The target is the ribonuclease VapC from Chromatiales.

Target sequence: MIFLDASAIIYLFEGDVEAQAAVRRALTELYTPGPSSPLAVSALSRLECRIRPLREGNTALLKRYDAFFMDPGLEVITLDTSVIDRAAELRAHQRLRTPHALQAVSLLVANDRGHFVTGGKDFAAVPGLRVRCLWDQK

Starting minibinder sequence: GEEEEAAEAAEDEEGEKQILAAVKAGDTARAERVIRTFHDPDRVFRFLIDNGLLKLLPAVFEYVQEVRS

Folding the sequences together gives this model.
Amino acid sequence: MIFLDASAIIYLFEGDVEAQAAVRRALTELYTPGPSSPLAVSALSRLECRIRPLREGNTALLKRYDAFFMDPGLEVITLDTSVIDRAAELRAHQRLRTPHALQAVSLLVANDRGHFVTGGKDFAAVPGLRVRCLWDQK
Amino acid sequence: GEEEEAAEAAEDEEGEKQILAAVKAGDTARAERVIRTFHDPDRVFRFLIDNGLLKLLPAVFEYVQEVRS
Repeated sequence: MIFLDASAIIYLFEGDVEAQAAVRRALTELYTPGPSSPLAVSALSRLECRIRPLREGNTALLKRYDAFFMDPGLEVITLDTSVIDRAAELRAHQRLRTPHALQAVSLLVANDRGHFVTGGKDFAAVPGLRVRCLWDQK
Repeated sequence: GEEEEAAEAAEDEEGEKQILAAVKAGDTARAERVIRTFHDPDRVFRFLIDNGLLKLLPAVFEYVQEVRS
């Protein structure tokens, strides 16, 4: 399972050529054949990705995000009680803001051996999280 | 040069139409074969995302891993 947090999804749809290529390379390098969906996201990311397009009235981008989040080949991890309670536990013991805790725990609940792809630097300290940071070209 | 790049782009544009036709026919194997003919893997990657065909992304990843690794 390869998990994209909201920043990685935003790079994929709104980033420049290099940001989009960085996401594709990360996915290609981390991909292994398996029976489950190769790509997963948190339901929270639908919220996070839509804020700027809604503010700017960018209807075309909203349609692209809608198609992505509704794609049957995408695993969308819901923010159920299990995710929320574990995110609270993580936040109680780690310096993470709530959206970052929900993103990280969404993967850990769904597949604790999955890869967490992000443009953020705050996730390295999360126990058990396999982080691929898109900034780290080296 | 520019003539070769234009020909490659035209072939990839035709490949996109062939993927849609294969999916409409329920012929996943044909769609996967067409993916492997693309000159620009970034183009087909974007096309699959934009057209709700994420289930075909493994074919792009496998193709790139085989050719460019």

Every structure here is predicted, and every verdict on binding is computed from those structures rather than measured.

## Positions 45 and 49

The first candidate puts alanine in place of the binder's Phe45 and valine in place of its Ile49, and is predicted to weaken binding. Phe45 lies against the target's Leu12, Arg24 and Leu27, whereas alanine only grazes Arg24. Valine keeps isoleucine's contacts with target Leu12 and Phe13, so the missing ring is the likelier cause, though neither mutation is tested alone. The starting design remains the incumbent, the best so far.

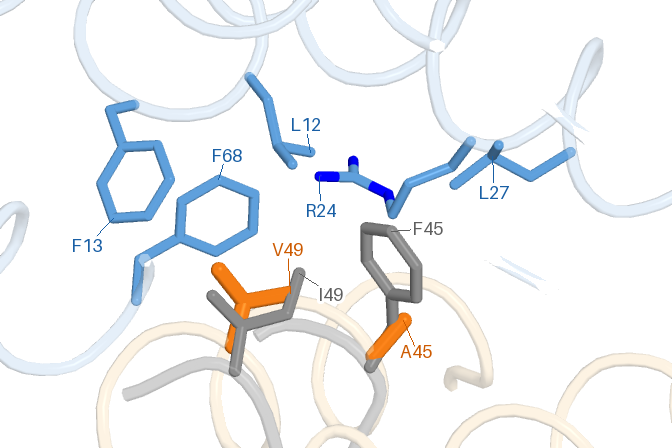
Alanine in place of Phe45 and valine in place of Ile49, with old side chains gray, new ones orange, and target Leu12, Phe13, Arg24 and Leu27 blue. These views use one predicted model apiece and draw its polar contacts as dashes; the description keeps to bonds found in a majority of the models.

## Lysine at 46

Lysine in place of Arg46 leaves predicted binding about the same. Arginine just brushes the target's Gln20, while lysine sits near the like charge of target Arg64. Neither positive side chain seems to offer much here, and the incumbent stays.

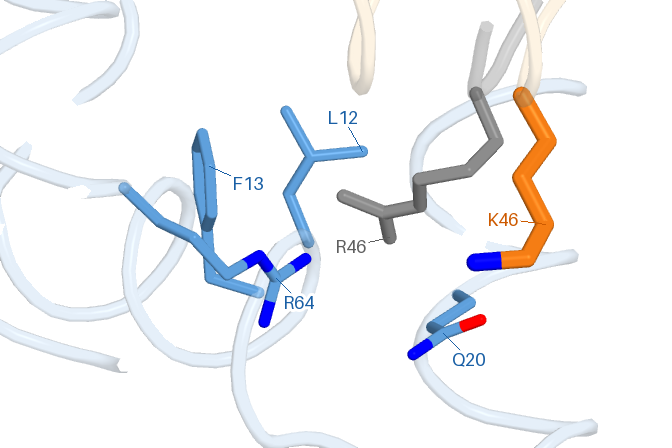
Lysine in place of Arg46, with target Leu12, Phe13, Gln20 and Arg64.

## Arginine at 61

Arginine in place of Phe61 is predicted to weaken binding greatly. The phenyl ring rests on the target's Leu27, Thr28 and Tyr31. The arginine variant cannot be placed reliably, so its contacts are unknown, but a charged group is plausibly a poor match for this largely nonpolar patch.

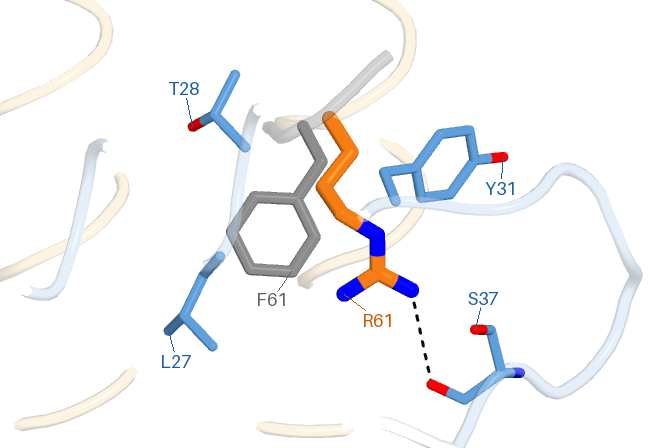
Arginine in place of Phe61, with target Leu27, Thr28 and Tyr31.

## Tyrosine at 42

With tyrosine in place of Asp42, predicted binding hardly moves. Aspartate forms a salt bridge with the target's Arg24. Tyrosine gives up that charge pairing, but still leans on Arg24 and adds a hydrogen bond to target Gln20. The gain may offset the loss, and the mutation is not kept.

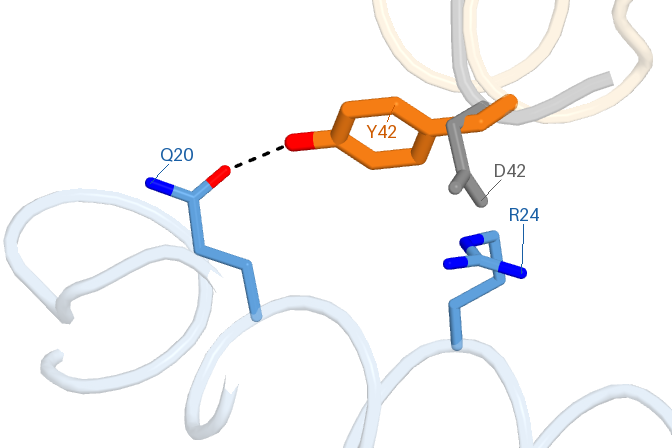
Tyrosine in place of Asp42, with target Gln20 and Arg24.

## Leucine at 46

Leucine in place of Arg46 is predicted to strengthen binding. Where arginine only skims the target's Gln20, leucine settles against it. Unlike arginine or lysine, it also brings no positive charge into the neighborhood of target Arg64, which may help. This candidate becomes the incumbent, and Leu46 carries forward.

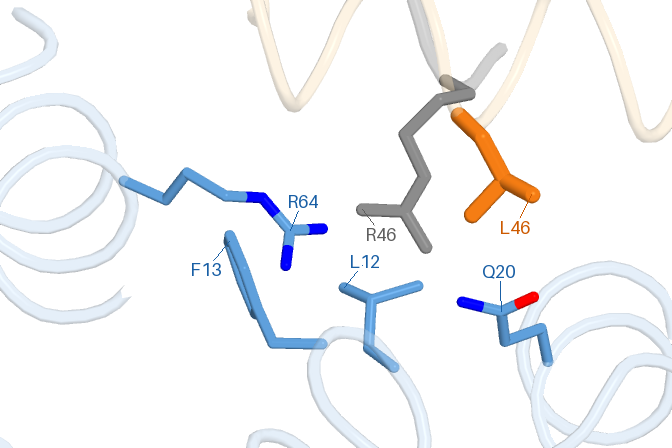
Leucine in place of Arg46, with target Leu12, Phe13, Gln20 and Arg64.

## Alanine at 53

Alanine in place of Leu53 makes no clear difference to predicted binding. This binder loop residue hydrogen-bonds to the target's Asp71 through the backbone, and alanine does the same. That probably explains why the larger side chain is dispensable, though the incumbent retains it.

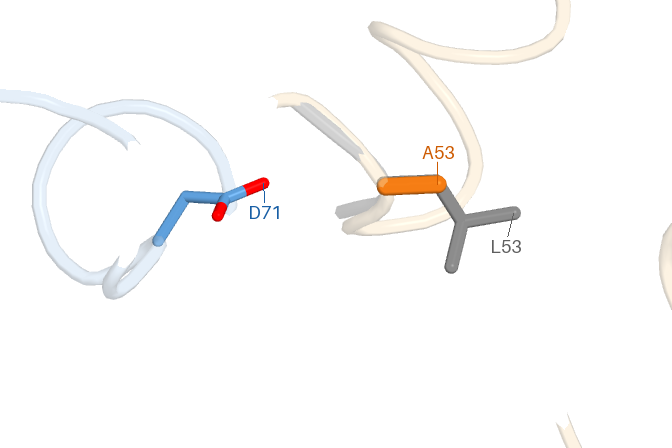
Alanine in place of Leu53, with target Asp71.

## Positions 41 and 61

Tyrosine in place of Pro41, together with isoleucine in place of Phe61, is predicted to weaken binding. Proline's faint contact with target Arg24 gives way to nothing lasting. Isoleucine reaches target Thr28 and Tyr31 but misses Leu27. Elsewhere, the binder's Phe45 loses target Leu12, and its Leu46 loses target Gln20. A smaller residue at 61 may loosen the fit, but the two mutations cannot be separated.

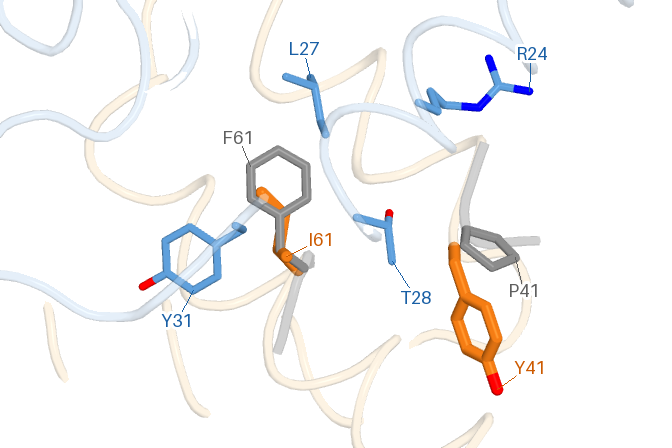
Tyrosine in place of Pro41 and isoleucine in place of Phe61, with target Arg24, Leu27, Thr28 and Tyr31.

## Histidine at 55

Histidine in place of Lys55 is predicted to leave binding essentially unchanged. Lysine scarcely reaches the target's Gly73, and histidine finds no consistent partner, so this position appears peripheral. The incumbent stands.

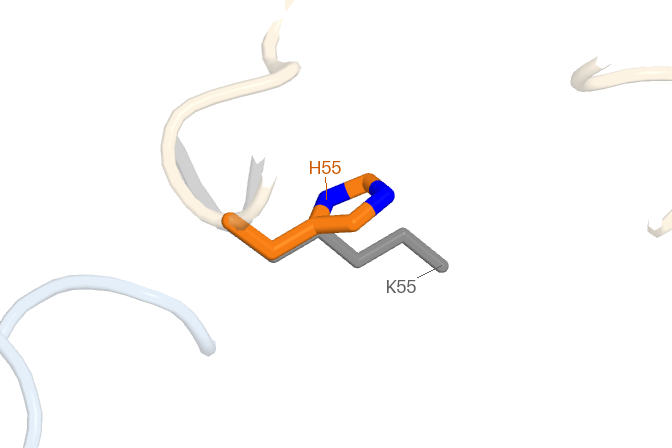
Histidine in place of Lys55, with no target residue near enough to draw.

## Positions 49 and 58

This candidate combines methionine in place of Ile49 with tryptophan in place of Pro58, and is predicted to weaken binding sharply. Methionine keeps target Leu12 and Phe13 and adds Phe68. Proline fits against target Tyr31 and Pro38, but tryptophan meets only Tyr31, and the binder's Leu54 loses target Gly73. The bulky ring may not fit where compact proline does, although methionine could share the blame.

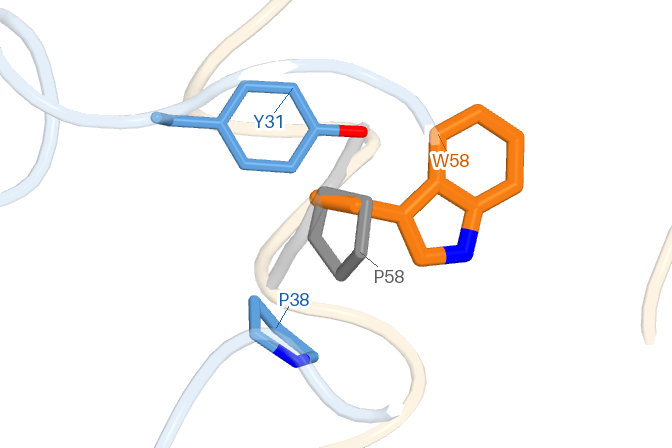
Tryptophan in place of Pro58, with target Tyr31 and Pro38.

## Positions 41 and 42

With tryptophan in place of Pro41 and glutamate in place of Asp42, binding is predicted to weaken. Tryptophan has no stable contact to replace proline's light touch on target Arg24. Glutamate preserves the salt bridge to Arg24 but loses the contact that aspartate makes with target Ala21 in the incumbent. The binder's Leu46 also slips off target Gln20, suggesting that the right charge is not enough when nearby packing suffers.

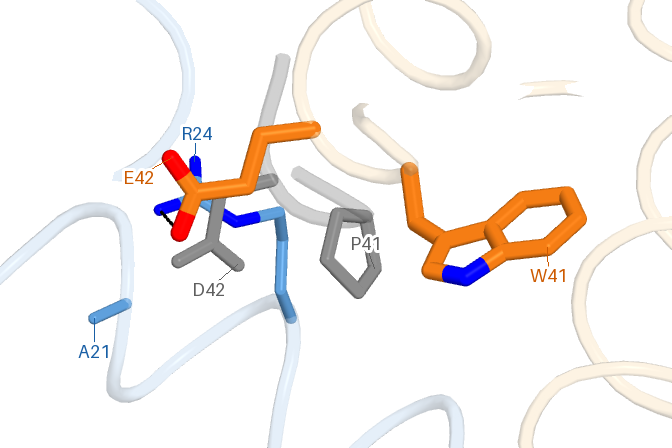
Tryptophan in place of Pro41 and glutamate in place of Asp42, with target Ala21 and Arg24.

## Tryptophan at 65

Tryptophan in place of Gln65 is predicted to weaken binding by a wide margin. Glutamine hydrogen-bonds to the target backbone at Thr28 and Tyr31. Tryptophan merely lies against Thr28, while the binder's Val64 loses its own contact with that residue. Added bulk seems a poor trade for those polar bonds.

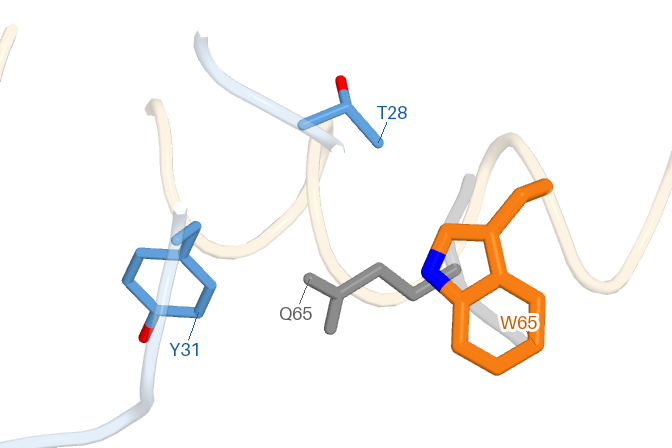
Tryptophan in place of Gln65, with target Thr28 and Tyr31.

## Positions 54 and 61

Pairing methionine in place of Leu54 with asparagine in place of Phe61 is predicted to weaken binding severely. Methionine keeps most of leucine's contacts, exchanging target Gly73 for Leu39. Asparagine touches target Thr28 and Tyr31 and hydrogen-bonds to Thr28, but loses Leu27. New contacts from binder Leu46 to target Leu12 and from binder Gln65 to target Thr28 do not rescue the pair. Losing the ring is a plausible cause, in line with the other candidates mutated at 61.

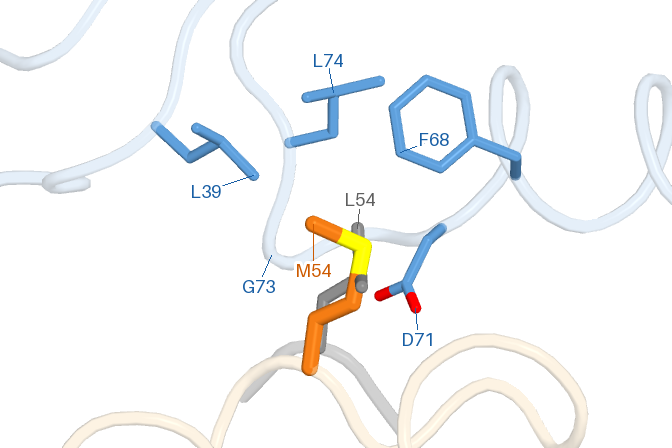
Methionine in place of Leu54, with target Leu39, Phe68, Asp71, Gly73 and Leu74.

## Lysine at 65

Lysine in place of Gln65 holds predicted binding roughly level. It keeps the hydrogen bonds to the target backbone at Thr28 and Tyr31, and also rests against Thr28. Both side chains are slender, flexible and tipped with a hydrogen-bond donor, which may be what this spot requires. The incumbent keeps glutamine.

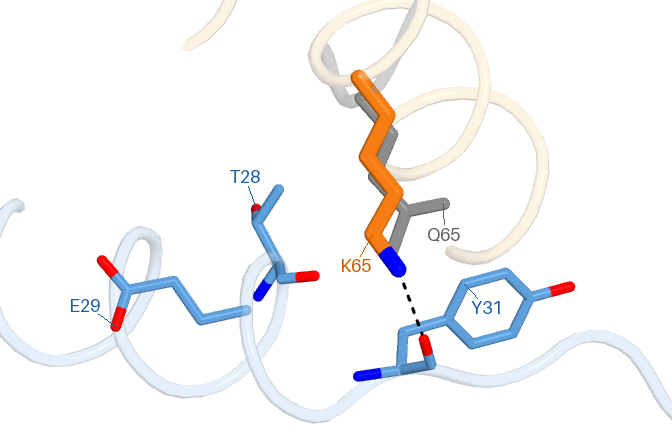
Lysine in place of Gln65, with target Thr28, Glu29 and Tyr31.

## Phenylalanine at 65

Phenylalanine in place of Gln65 is predicted to weaken binding. Its ring cannot form glutamine's hydrogen bonds to the backbone of target Thr28 and Tyr31, and it finds no settled contact instead. As with tryptophan, the loss of those bonds is the likely cost.

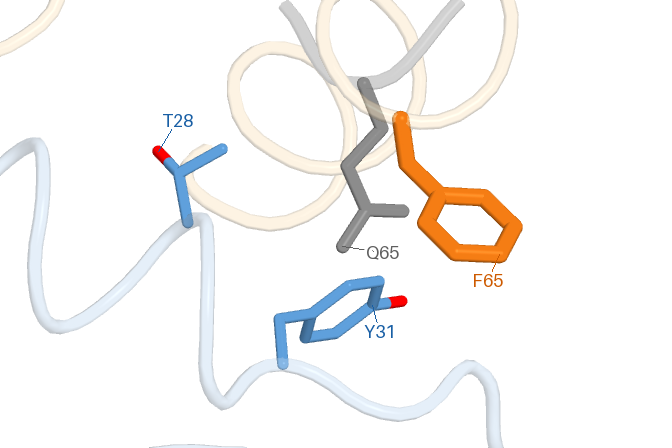
Phenylalanine in place of Gln65, with target Thr28 and Tyr31.

## Tyrosine at 62

Putting tyrosine in place of Glu62 weakens predicted binding. Glutamate both lies against the target's Tyr31 and hydrogen-bonds to it, while the new tyrosine makes no persistent contact. Its hydroxyl could bond in principle, but the rigid ring presumably holds it out of position.

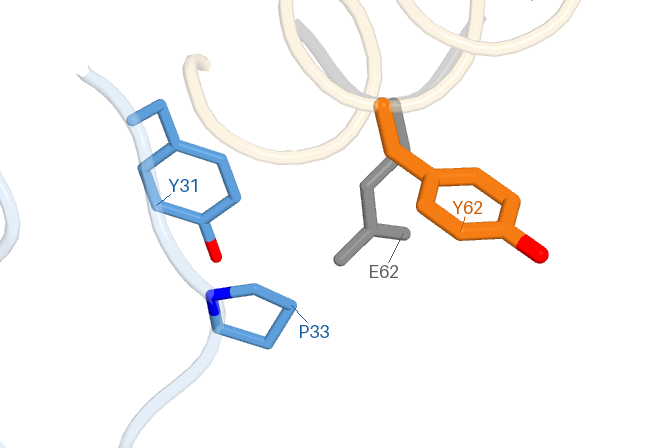
Tyrosine in place of Glu62, with target Tyr31 and Pro33.

## Glutamine at 57

Glutamine in place of Leu57 is predicted to weaken binding. Leucine makes only glancing contact with the target's Leu39, and glutamine makes none that lasts. So small a change in contacts does not explain the result.

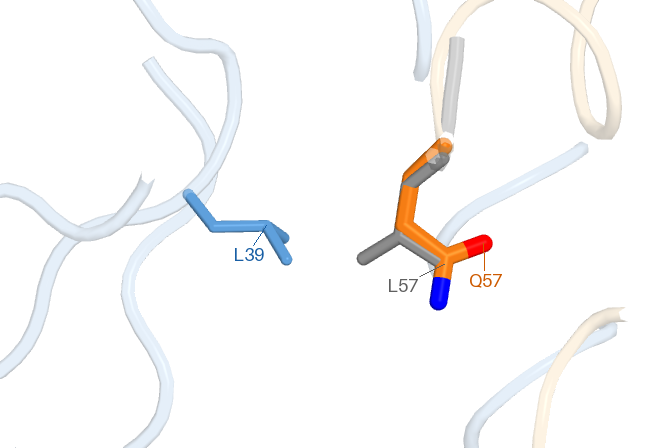
Glutamine in place of Leu57, with target Leu39.

## Positions 52 and 54

Together, glutamine in place of Gly52 and valine in place of Leu54 are predicted to strengthen binding. Glycine hardly meets the target's Asp71, whereas glutamine lies against target Ala67 and Asp71 and hydrogen-bonds to the Ala67 backbone. Valine gives up target Phe68 and Leu74 but keeps Gly73 and Asp71, including the backbone hydrogen bond to Asp71.

Meanwhile, the binder's Ile49 picks up target Phe68, and its Asp42 stops packing against target Arg24. The new loop contacts may outweigh the losses, but neither mutation can take the credit alone. Both join Leu46 in the new incumbent.

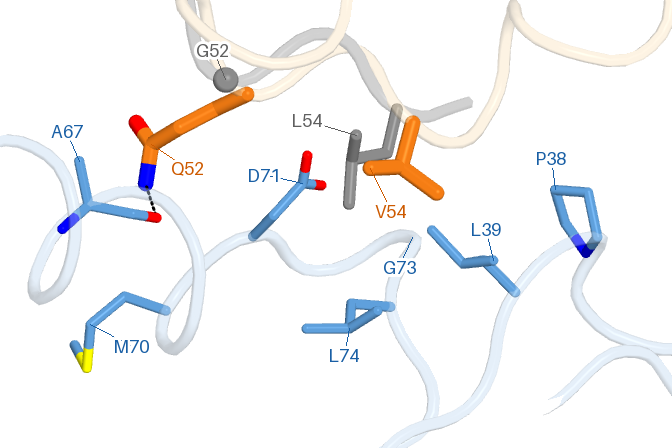
Glutamine in place of Gly52 and valine in place of Leu54, with target Ala67, Asp71, Gly73 and Leu74.

## Histidine at 52

With histidine in place of Gln52, binding is predicted to weaken. Histidine still touches the target's Ala67, but loses both the hydrogen bond to its backbone and the contact with target Asp71. A stiff ring may follow this surface less well than flexible glutamine.

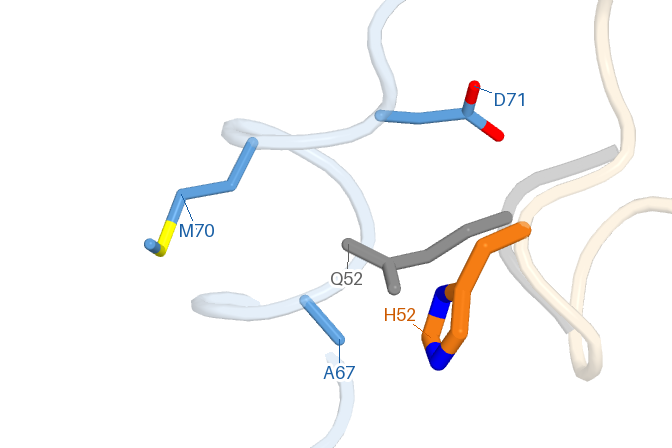
Histidine in place of Gln52, with target Ala67, Met70 and Asp71.

## Glutamate at 68

Glutamate in place of the binder's Arg68 is predicted to strengthen binding. Arginine forms a salt bridge with target Glu29, while glutamate only grazes target Arg24, and the binder's Gln52 loses its hydrogen bond to the backbone of target Ala67. These contacts do not account for the gain, though longer-range attraction to Arg24 might contribute. This candidate becomes the incumbent.

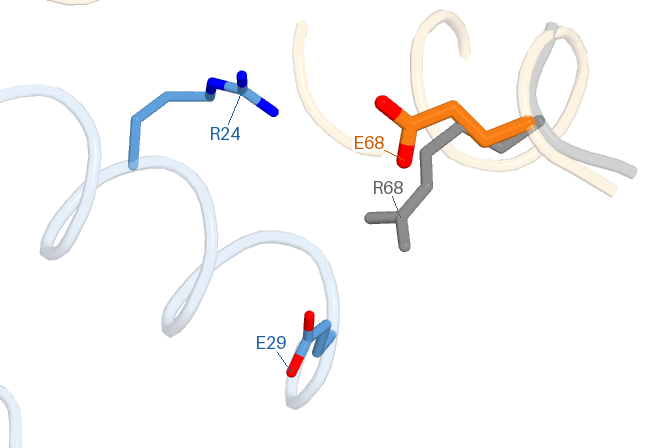
Glutamate in place of Arg68, with target Arg24 and Glu29.

## What the predictions favor

The best design overall has leucine in place of Arg46, glutamine in place of Gly52, valine in place of Leu54 and glutamate in place of Arg68. Its interface is modelled with confidence, and it is predicted to bind far more strongly than the start.

Final sequence: GEEEEAAEAAEDEEGEKQILAAVKAGDTARAERVIRTFHDPDRVFLFLIDNQLVKLLPAVFEYVQEVES

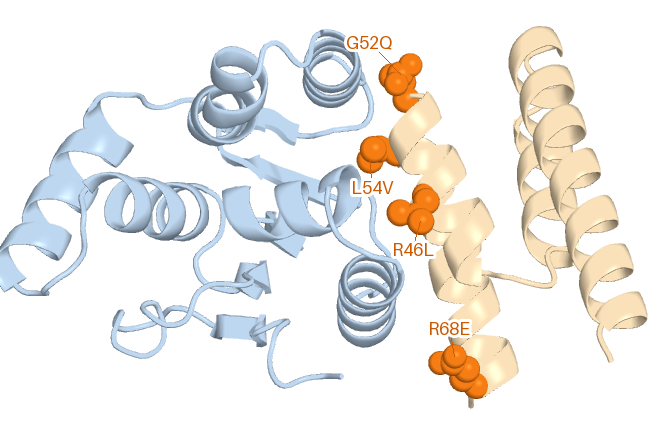
The whole final complex, with the target pale blue, the binder pale orange and the side chains that differ from the start as orange spheres.

The predictions favor a nonpolar face spread across two binder helices. Phe61 covers target Leu27, Thr28 and Tyr31, and Phe45 covers target Leu12, Arg24 and Leu27. Ile49 meets target Phe13 and Phe68, while compact Pro58 sits against target Tyr31 and Pro38. The evidence for 45, 49 and 58 comes only from paired mutations. At binder position 46, leucine is preferred to a positive charge.

Around that face, the favored binder pairs Asp42 and Asp50 with target Arg24 and Arg64, bonds Glu62 to target Tyr31, and offers the target backbone a flexible donor at 65, either glutamine or lysine. Near the binder's loop, Gln52 with Val54 is the preferred combination, and positions 53 and 54 hold target Asp71 through backbone hydrogen bonds. Glutamate is favored over arginine at binder position 68, for reasons that remain unclear.

The predictions argue against removing the phenyl rings at binder positions 45 and 61, placing aromatic rings at 52, 58, 62 or 65, or putting glutamine at 57. They also give no support to large aromatics at 41, which find no lasting contact with the target.